Student: The target is a DUF4326 domain-containing protein from Gammaproteobacteria.

Target sequence: MSRVLVLYPKELLSQSKFQRKVGKVISRLEDVCLLYMNDHNGYVEQYAIESEGSVNAEPLLAIQGADLTHAIVFDDGEEFNEESALLKEMDIPTRLLKIVITRVINIKRETQYEGLKSTPDYEYIGRGSYWGNPYSMFESNDDGEMDDREEVIRKYKYDFDFDLFPNKEKSELIKLKGKRLGCFCSPAACHGDVLADYLNALDEE

Starting nanobody, numbered sequentially: QVQLVESGGGLVQAEGSLRLSCLVSGDIFSISSLGWYRQAPGKQREFVARILPNGITLYADSVRGRFTISKDNSKKTLYLQMGSLQPEDTAVYYCRLSLGRSYWGQGTQVTVSS

Modelled complex:
């Protein structure tokens, strides 16, 4: 019985990438049970369902003292450092699967980015930027009414999904992959979530 | 000790509805993966529906759109609302709780007459 802990960040939005990478790692194992601390997107349980009984899935309350034979960590360089260290201390064979995650950040909280527009690791996406949201909660819309946060984001997402941005090329979004996307809204929802979600859902390779 | 008790089964005519309940004893209800499985005579036990601790629901293709899984953490009760029932849905329905291991109920009979 192989008891395989799987750790992945909630920002991993490609089910096909998850399935392909996990499947490759466990392909030589028999009687596999996938264990998870948090199945953010249901990927672990759905994998087991689609395996039609050849793979089982179970939640796990804690790593310390758990009966584990293997671990798989989707490693973005940020999220699972403590868990990986604990797994190493427990002498659990661990496969680190490198992934690239794009994250929206609040510039007021990560002030090292104040005043920057674009670097290899950072892109300003707030008002006046190339990727900024043209819809505003603070100005009347075309009907003379005020849009709330959800509505301005919904309008941005619509334009994004249908390639309706007048001065932007959706193909240039790849340049943002893996960057911090700077705005002032986080932790509140913002248009940056539309961009990050698109990038994090790509199944490259 | 974790115990699971199903109820709500019975005889119903085709196109009818039933609501199954599964009462769970113990403190692990809200942090466990919960599900319904069924076994028809002469067949293997099959997956019907699951609800994860984070609220994500998963369904077998054969019941999608007809059955709804839900839970009430305060009552420690798992539900299965079954609609548009067909004779092929006739089976013993089992409640399952999973946290590190699996716990099963005794089952409740659902019979759909033509």
């Amino acid at each position: 019985m192989s008891r395989v802990l799987v750790l992945y960040p909630k920002e991993l939005l490609s089910q096909s990438k998850f399935q392909r990478k996990v499947g490759k790692v466990i392909s030589r194992l028999e009687d596999v049970c996938l264990l998870y601390m948090n199945d953010h997107n249901g990927y672990v349980e759905q994998y087991a369902i689609e395996s039609e009984g050849s793979v089982n899935a179970e939640p796990l309350l804690a790593i310390q003292g758990a009966d584990l034979t293997h671990a798989i960590v989707f490693d973005d360089g940020e999220e699972f450092n403590e868990e990986s260290a604990l797994l190493k201390e427990m002498d659990i064979p661990t496969r680190l699967l490198k992934i690239v995650i794009t994250r929206v950040i609040n510039i007021k909280r990560e002030t090292q980015y104040e005043g920057l527009k674009s670097t290899p690791d950072y892109e300003y996406i707030g008002r006046g930027s190339y990727w900024g949201n043209p819809y505003s909660m603070f100005e009347s819309n075309d009907d003379g009414e005020m849009d709330d946060r959800e509505e301005v984001i919904r309008k941005y997402k619509y334009d994004f999904d249908f390639d309706l941005f007048p001065n932007k090329e959706k193909s240039e979004l790849i340049k943002l992959k893996g960057k911090r996307l700077g705005c002032f809204c986080s932790p509140a929802a913002c248009h940056g979530d539309v961009l990050a979600d698109y990038l994090n859902a790509l199944d490259e390779e | 000790q974790v115990q699971l008790v199903e109820s709500g089964g019975g005889l119903v005519q085709a196109e009818g509805s039933l609501r199954l309940s599964c009462l769970v004893s113990g403190d692990i209800f809200s942090i466990s993966s919960l599900g319904w499985y069924r076994q028809a005579p002469g067949k293997q036990r099959e997956f019907v529906a699951r609800i994860l601790p984070n609220g994500i629901t998963l369904y077998a293709d054969s019941v999608r759109g007809r059955f709804t899984i839900s839970k009430d953490n305060s009552k420690k009760t798992l539900y299965l609302q079954m609609g548009s029932l067909q004779p092929e849905d006739t089976a013993v329905y089992y409640c399952r709780l999973s946290l590190g291991r699996s716990y099963w109920g005794q089952g409740t009979q659902v019979t759909v007459s033509s």

All structures and binding effects here are computed predictions that experiments would have to confirm. What does p.Ile31Val + p.Thr57Leu do?

Tutor: It is predicted to be strongly advantageous and becomes the running best. In CDR1, Val31 rests against the target's Leu61, just as isoleucine does. Position 57 in CDR2 makes no lasting contact either way, so the contacts leave the gain unexplained.

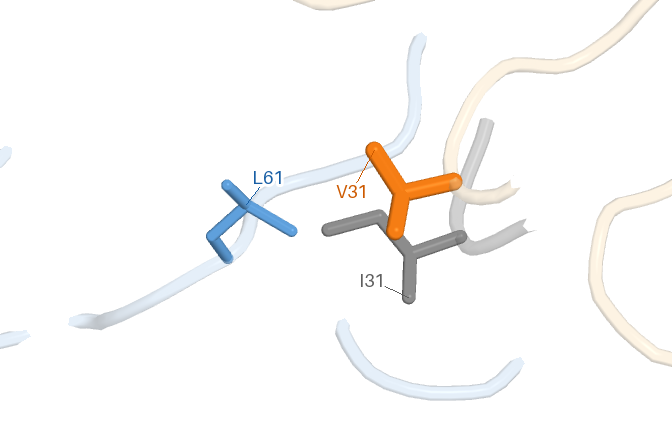
Binder p.Ile31Val beside target Leu61, with the old side chain gray, the new one orange and target residues blue. These views use one predicted model apiece and draw its polar contacts as dashes; some don't hold up in repeat predictions, and the text doesn't count them.

Student: What about p.Leu58Phe?

Tutor: It scores far below the running best. The binder's Leu58, in CDR2, lies against Glu45 and Ile49 on a target helix. With phenylalanine there is no reliable binding pose, perhaps because the rigid ring fits poorly there.

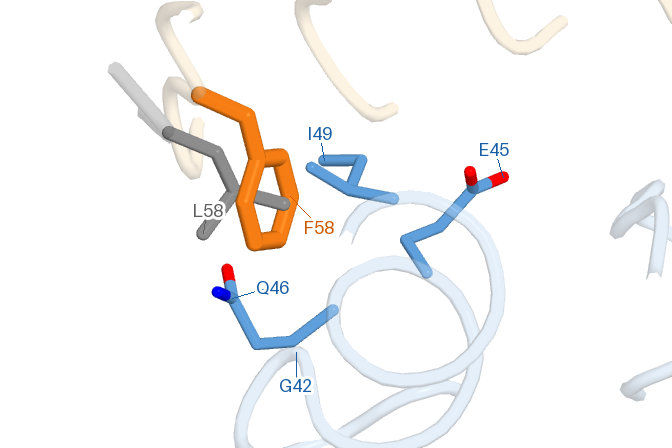
Binder p.Leu58Phe with target Gly42, Glu45, Gln46 and Ile49.

Student: And p.Ser33Asp + p.Arg96Phe?

Tutor: The pair is predicted to be severely damaging. Beforehand, Ser33 in CDR1 hydrogen-bonds to target Glu45 and touches Pro59, while Arg96 in CDR3 grazes target Asn56 and Glu58. The mutant cannot be placed with confidence. Adding negative charge and removing positive charge near two glutamates is a plausible cause, though the mutations cannot be judged separately.

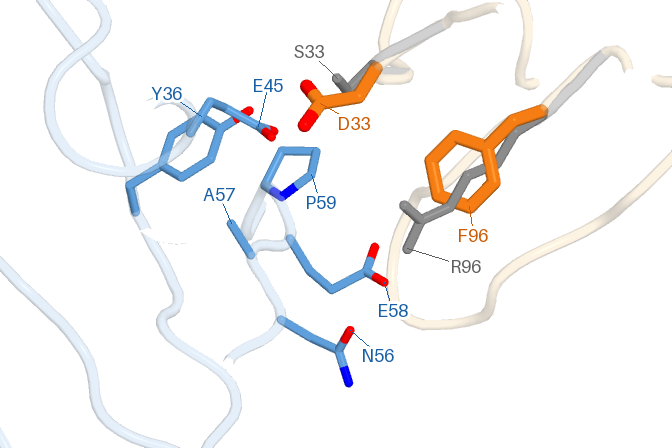
Binder p.Ser33Asp + p.Arg96Phe overlaid on the earlier pose, near target Glu45, Asn56, Glu58 and Pro59.

Student: How does p.Arg50Gly + p.Leu99Ile fare?

Tutor: It scores below the running best. Glycine removes the salt bridge from CDR2's Arg50 to target Glu45. In CDR3, Ile99 still meets target Pro59 and Leu61, but the hydrogen bonds from backbone 99 and from Ser102 to target Glu58 disappear. Arg96 gains one to the backbone of target Ala57. Either mutation could be responsible.

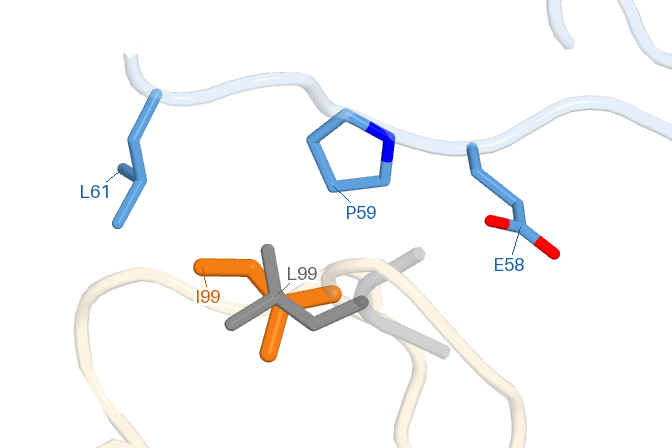
Binder p.Leu99Ile with target Glu58, Pro59 and Leu61.

Student: What happens with p.Leu58Arg + p.Ser102Asn?

Tutor: This mutant falls far below the running best. It replaces both the leucine lying on the target helix and the serine bonded to target Glu58. No dependable pose emerges, and this pair alone cannot show which change matters.

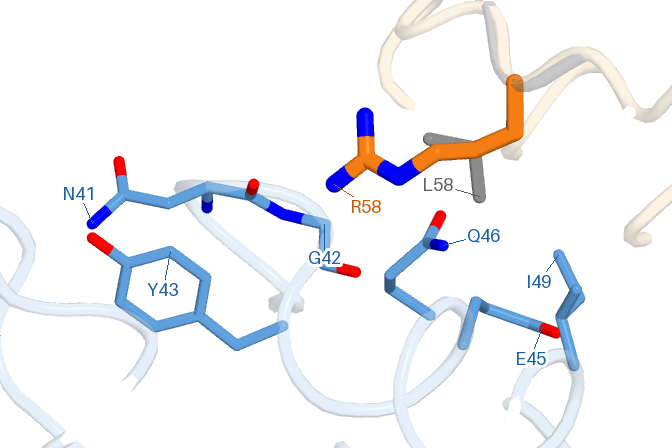
Binder p.Leu58Arg overlaid on the earlier pose, near target Glu45, Gln46 and Ile49.

Student: And p.Pro53Ser?

Tutor: It is predicted to be advantageous and is carried forward. Pro53 in CDR2 only brushes target Tyr36 and Pro59, and serine has no stable contact. Elsewhere, Asn54 gains a hydrogen bond to target Asn38, and the Arg101 backbone gains one to target Glu58. Releasing proline's backbone constraint may let the binder settle differently.

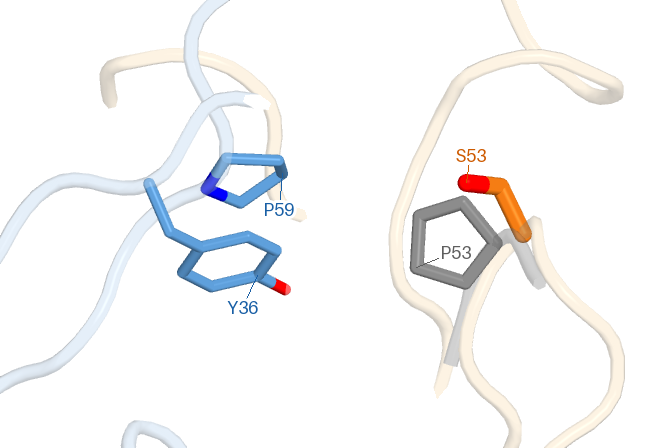
Binder p.Pro53Ser with target Tyr36 and Pro59.

Student: What does p.Asn54Ala do?

Tutor: The predicted effect is severely damaging. Asn54 hydrogen-bonds to Asn38 and the Asp39 backbone in a target loop. Alanine has no amide to make such bonds, which may be why the pose becomes uncertain.

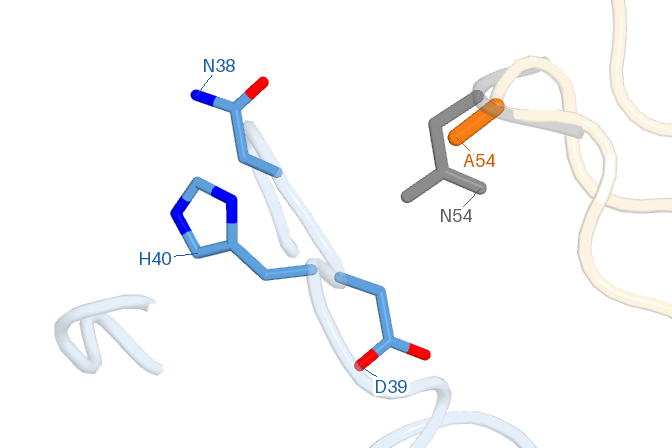
Binder p.Asn54Ala with target Asn38, Asp39 and His40.

Student: How about p.Leu58Arg by itself?

Tutor: It scores far below the running best, with no trustworthy pose. Although target Glu45 is nearby, a long, charged side chain apparently cannot replace leucine's nonpolar contact with that residue and Ile49.

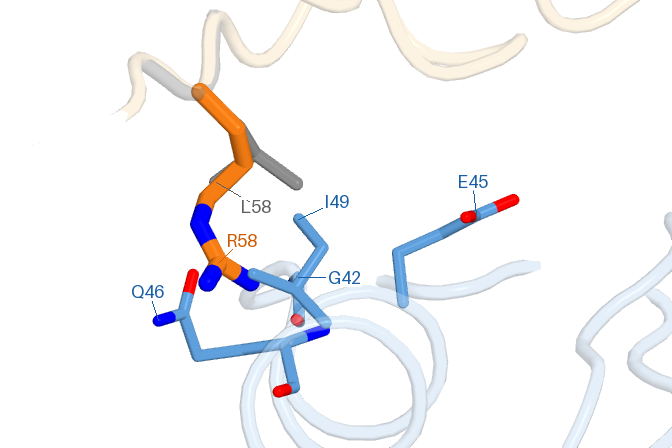
Binder p.Leu58Arg overlaid on the earlier pose, near target Gly42, Glu45, Gln46 and Ile49.

Student: And p.Ser33Ala?

Tutor: It scores above the running best and takes its place. Alanine keeps the contact with target Pro59 but gives up the hydrogen bond to Glu45. Asn54 also loses its bond to target Asn38, while the Ser102 backbone gains one to target Glu58. A methyl group may suit the proline ring better than a hydroxyl, which is costly to take out of water.

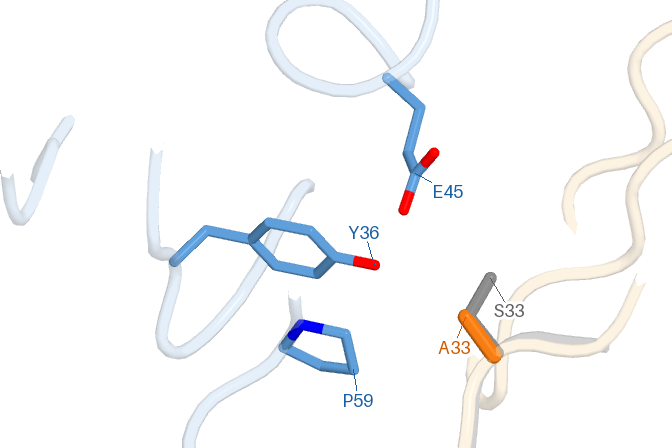
Binder p.Ser33Ala with target Tyr36, Glu45 and Pro59.

Student: What about p.Arg101Lys?

Tutor: It is predicted to be tolerated, scoring about level, so Arg101 stays. This CDR3 residue bonds to target Glu58 through its backbone, and lysine preserves both that bond and the positive charge.

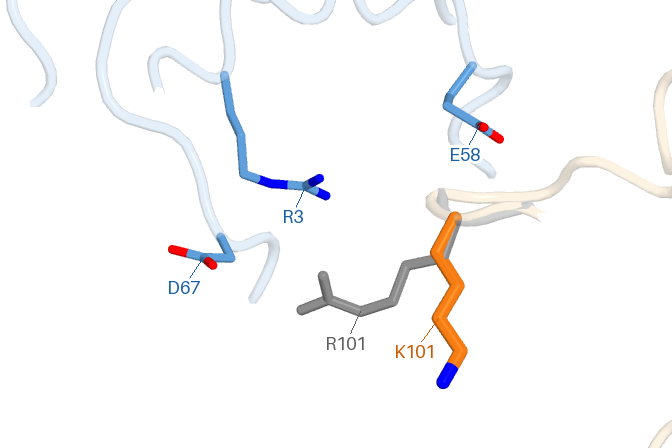
Binder p.Arg101Lys with target Arg3, Glu58 and Asp67.

Student: And p.Ser98Phe + p.Arg101Glu?

Tutor: Together they are predicted to be highly damaging. Before the change, Ser98 in CDR3 lightly touches target Glu58 and Pro59, and the Arg101 backbone bonds to that glutamate. Afterwards, the binder's placement is unresolved. Crowding by the ring or repulsion between glutamates could each contribute.

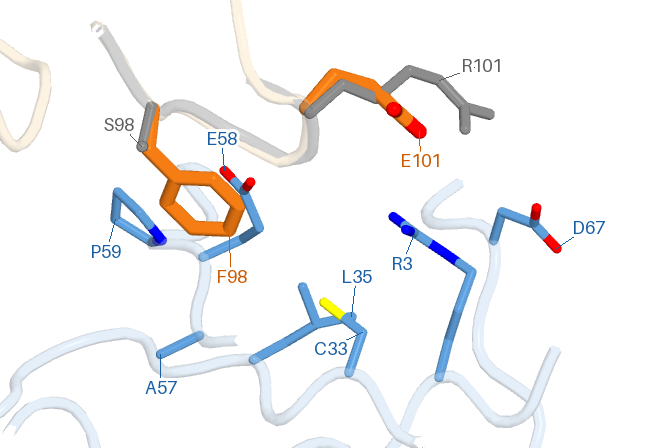
Binder p.Ser98Phe + p.Arg101Glu overlaid on the earlier pose, near target Arg3, Glu58, Pro59 and Asp67.

Student: How does p.Ser102Asn do alone?

Tutor: It lands far below the running best. Asparagine still hydrogen-bonds to target Glu58, but the backbone bonds to it from positions 99, 101 and 102 vanish, as does Val31's contact with target Leu61. The larger side chain seems to disturb how CDR3 wraps around the glutamate.

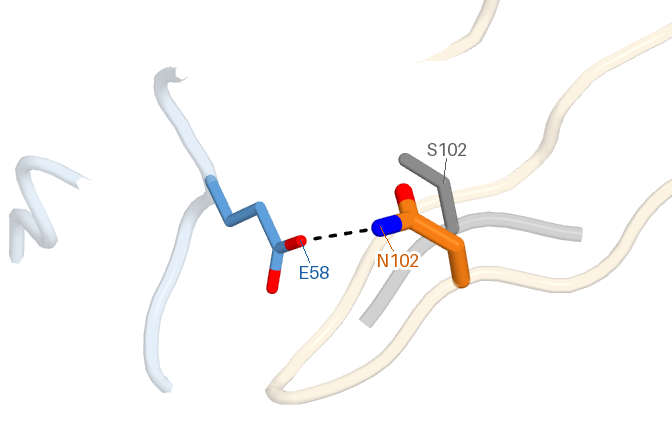
Binder p.Ser102Asn with target Glu58.

Student: What of p.Leu58Asn?

Tutor: It is predicted to be severely damaging, leaving no credible pose. Asparagine is near leucine in size but polar, so it is probably a poor partner for target Ile49 and the carbon chain of Glu45. With the phenylalanine and arginine results, this suggests that both shape and hydrophobicity matter.

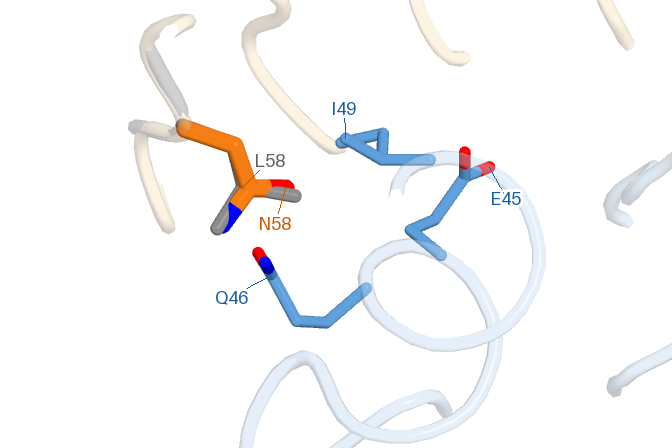
Binder p.Leu58Asn overlaid on the earlier pose, near target Glu45, Gln46 and Ile49.

Student: And the reversion p.Val31Ile?

Tutor: It is predicted to be tolerated, with no clear change, and Val31 is kept. Isoleucine only skims target Leu61, while Leu99 loses its contact there and its backbone bond to target Glu58. The level result hints that p.Thr57Leu supplied the first mutant's gain, although the background has since changed.

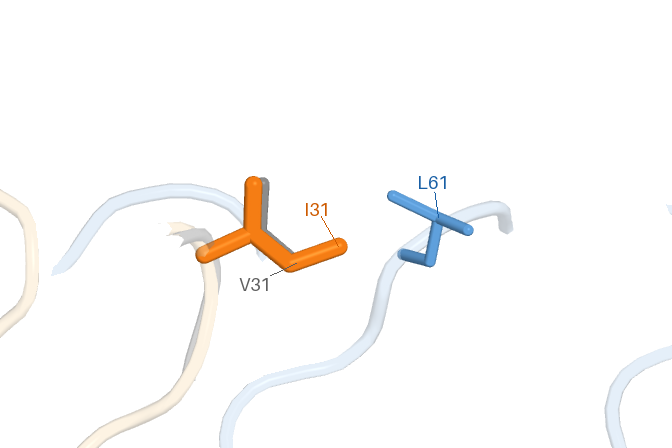
Binder p.Val31Ile with target Leu61.

Student: What does p.Asn54Ala do in the present background?

Tutor: It scores below the running best, though by less than before. Here Asn54 bonds only to the backbone of target Asp39, and alanine makes no lasting contact. The amide appears useful in both backgrounds.

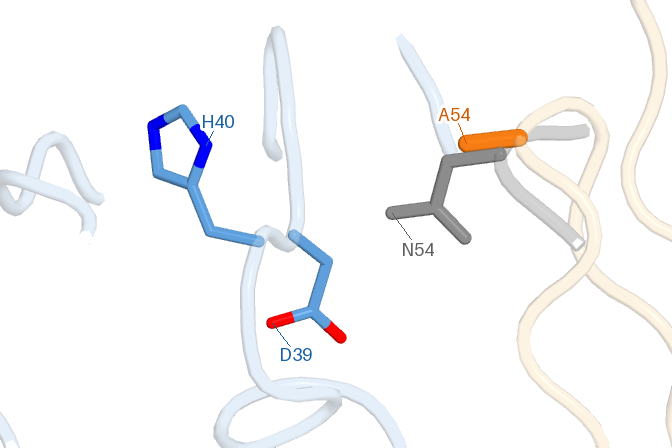
Binder p.Asn54Ala with target Asp39 and His40.

Student: Which design is best overall?

Tutor: The one carrying p.Ile31Val + p.Ser33Ala + p.Pro53Ser + p.Thr57Leu. It scores far above the start, and its interface is predicted with confidence.

Final sequence: QVQLVESGGGLVQAEGSLRLSCLVSGDIFSVSALGWYRQAPGKQREFVARILSNGILLYADSVRGRFTISKDNSKKTLYLQMGSLQPEDTAVYYCRLSLGRSYWGQGTQVTVSS

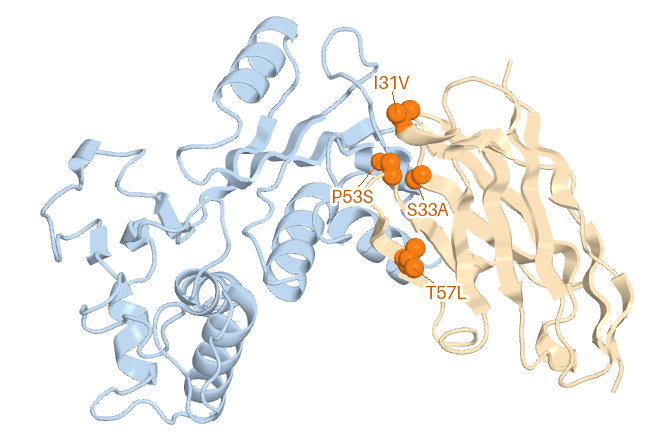
The whole final complex, with the target pale blue, the binder pale orange and side chains that differ from the start as orange spheres.

Student: So what does this target want from a binder?

Tutor: Along the target helix, the predictions favor leucine at binder position 58, with framework Phe47 also meeting Ile49 and Arg50 pairing with Glu45. At the target loop, they favor Asn54 bonding to the Asp39 backbone, flanked by Leu52 against Asp39 and Ile56 against Asn41 and Gly42.

Target Pro59 and Leu61 are covered by nonpolar binder residues: a small Ala33, valine or isoleucine at 31, and Leu99. Target Glu58 is held by a salt bridge from Arg96, the CDR3 backbone and a compact Ser102, while the Gly100 backbone bonds to target Arg3 and Pro59. Arginine or lysine serves at 101. Away from direct contact, serine is favored over proline at 53, and probably leucine at 57.

The predictions disfavor phenylalanine, arginine or asparagine at binder position 58, alanine at 54 and asparagine at 102. They also caution against removing the arginines or adding acids or bulky rings near the target's glutamates, although that evidence comes only from paired mutations.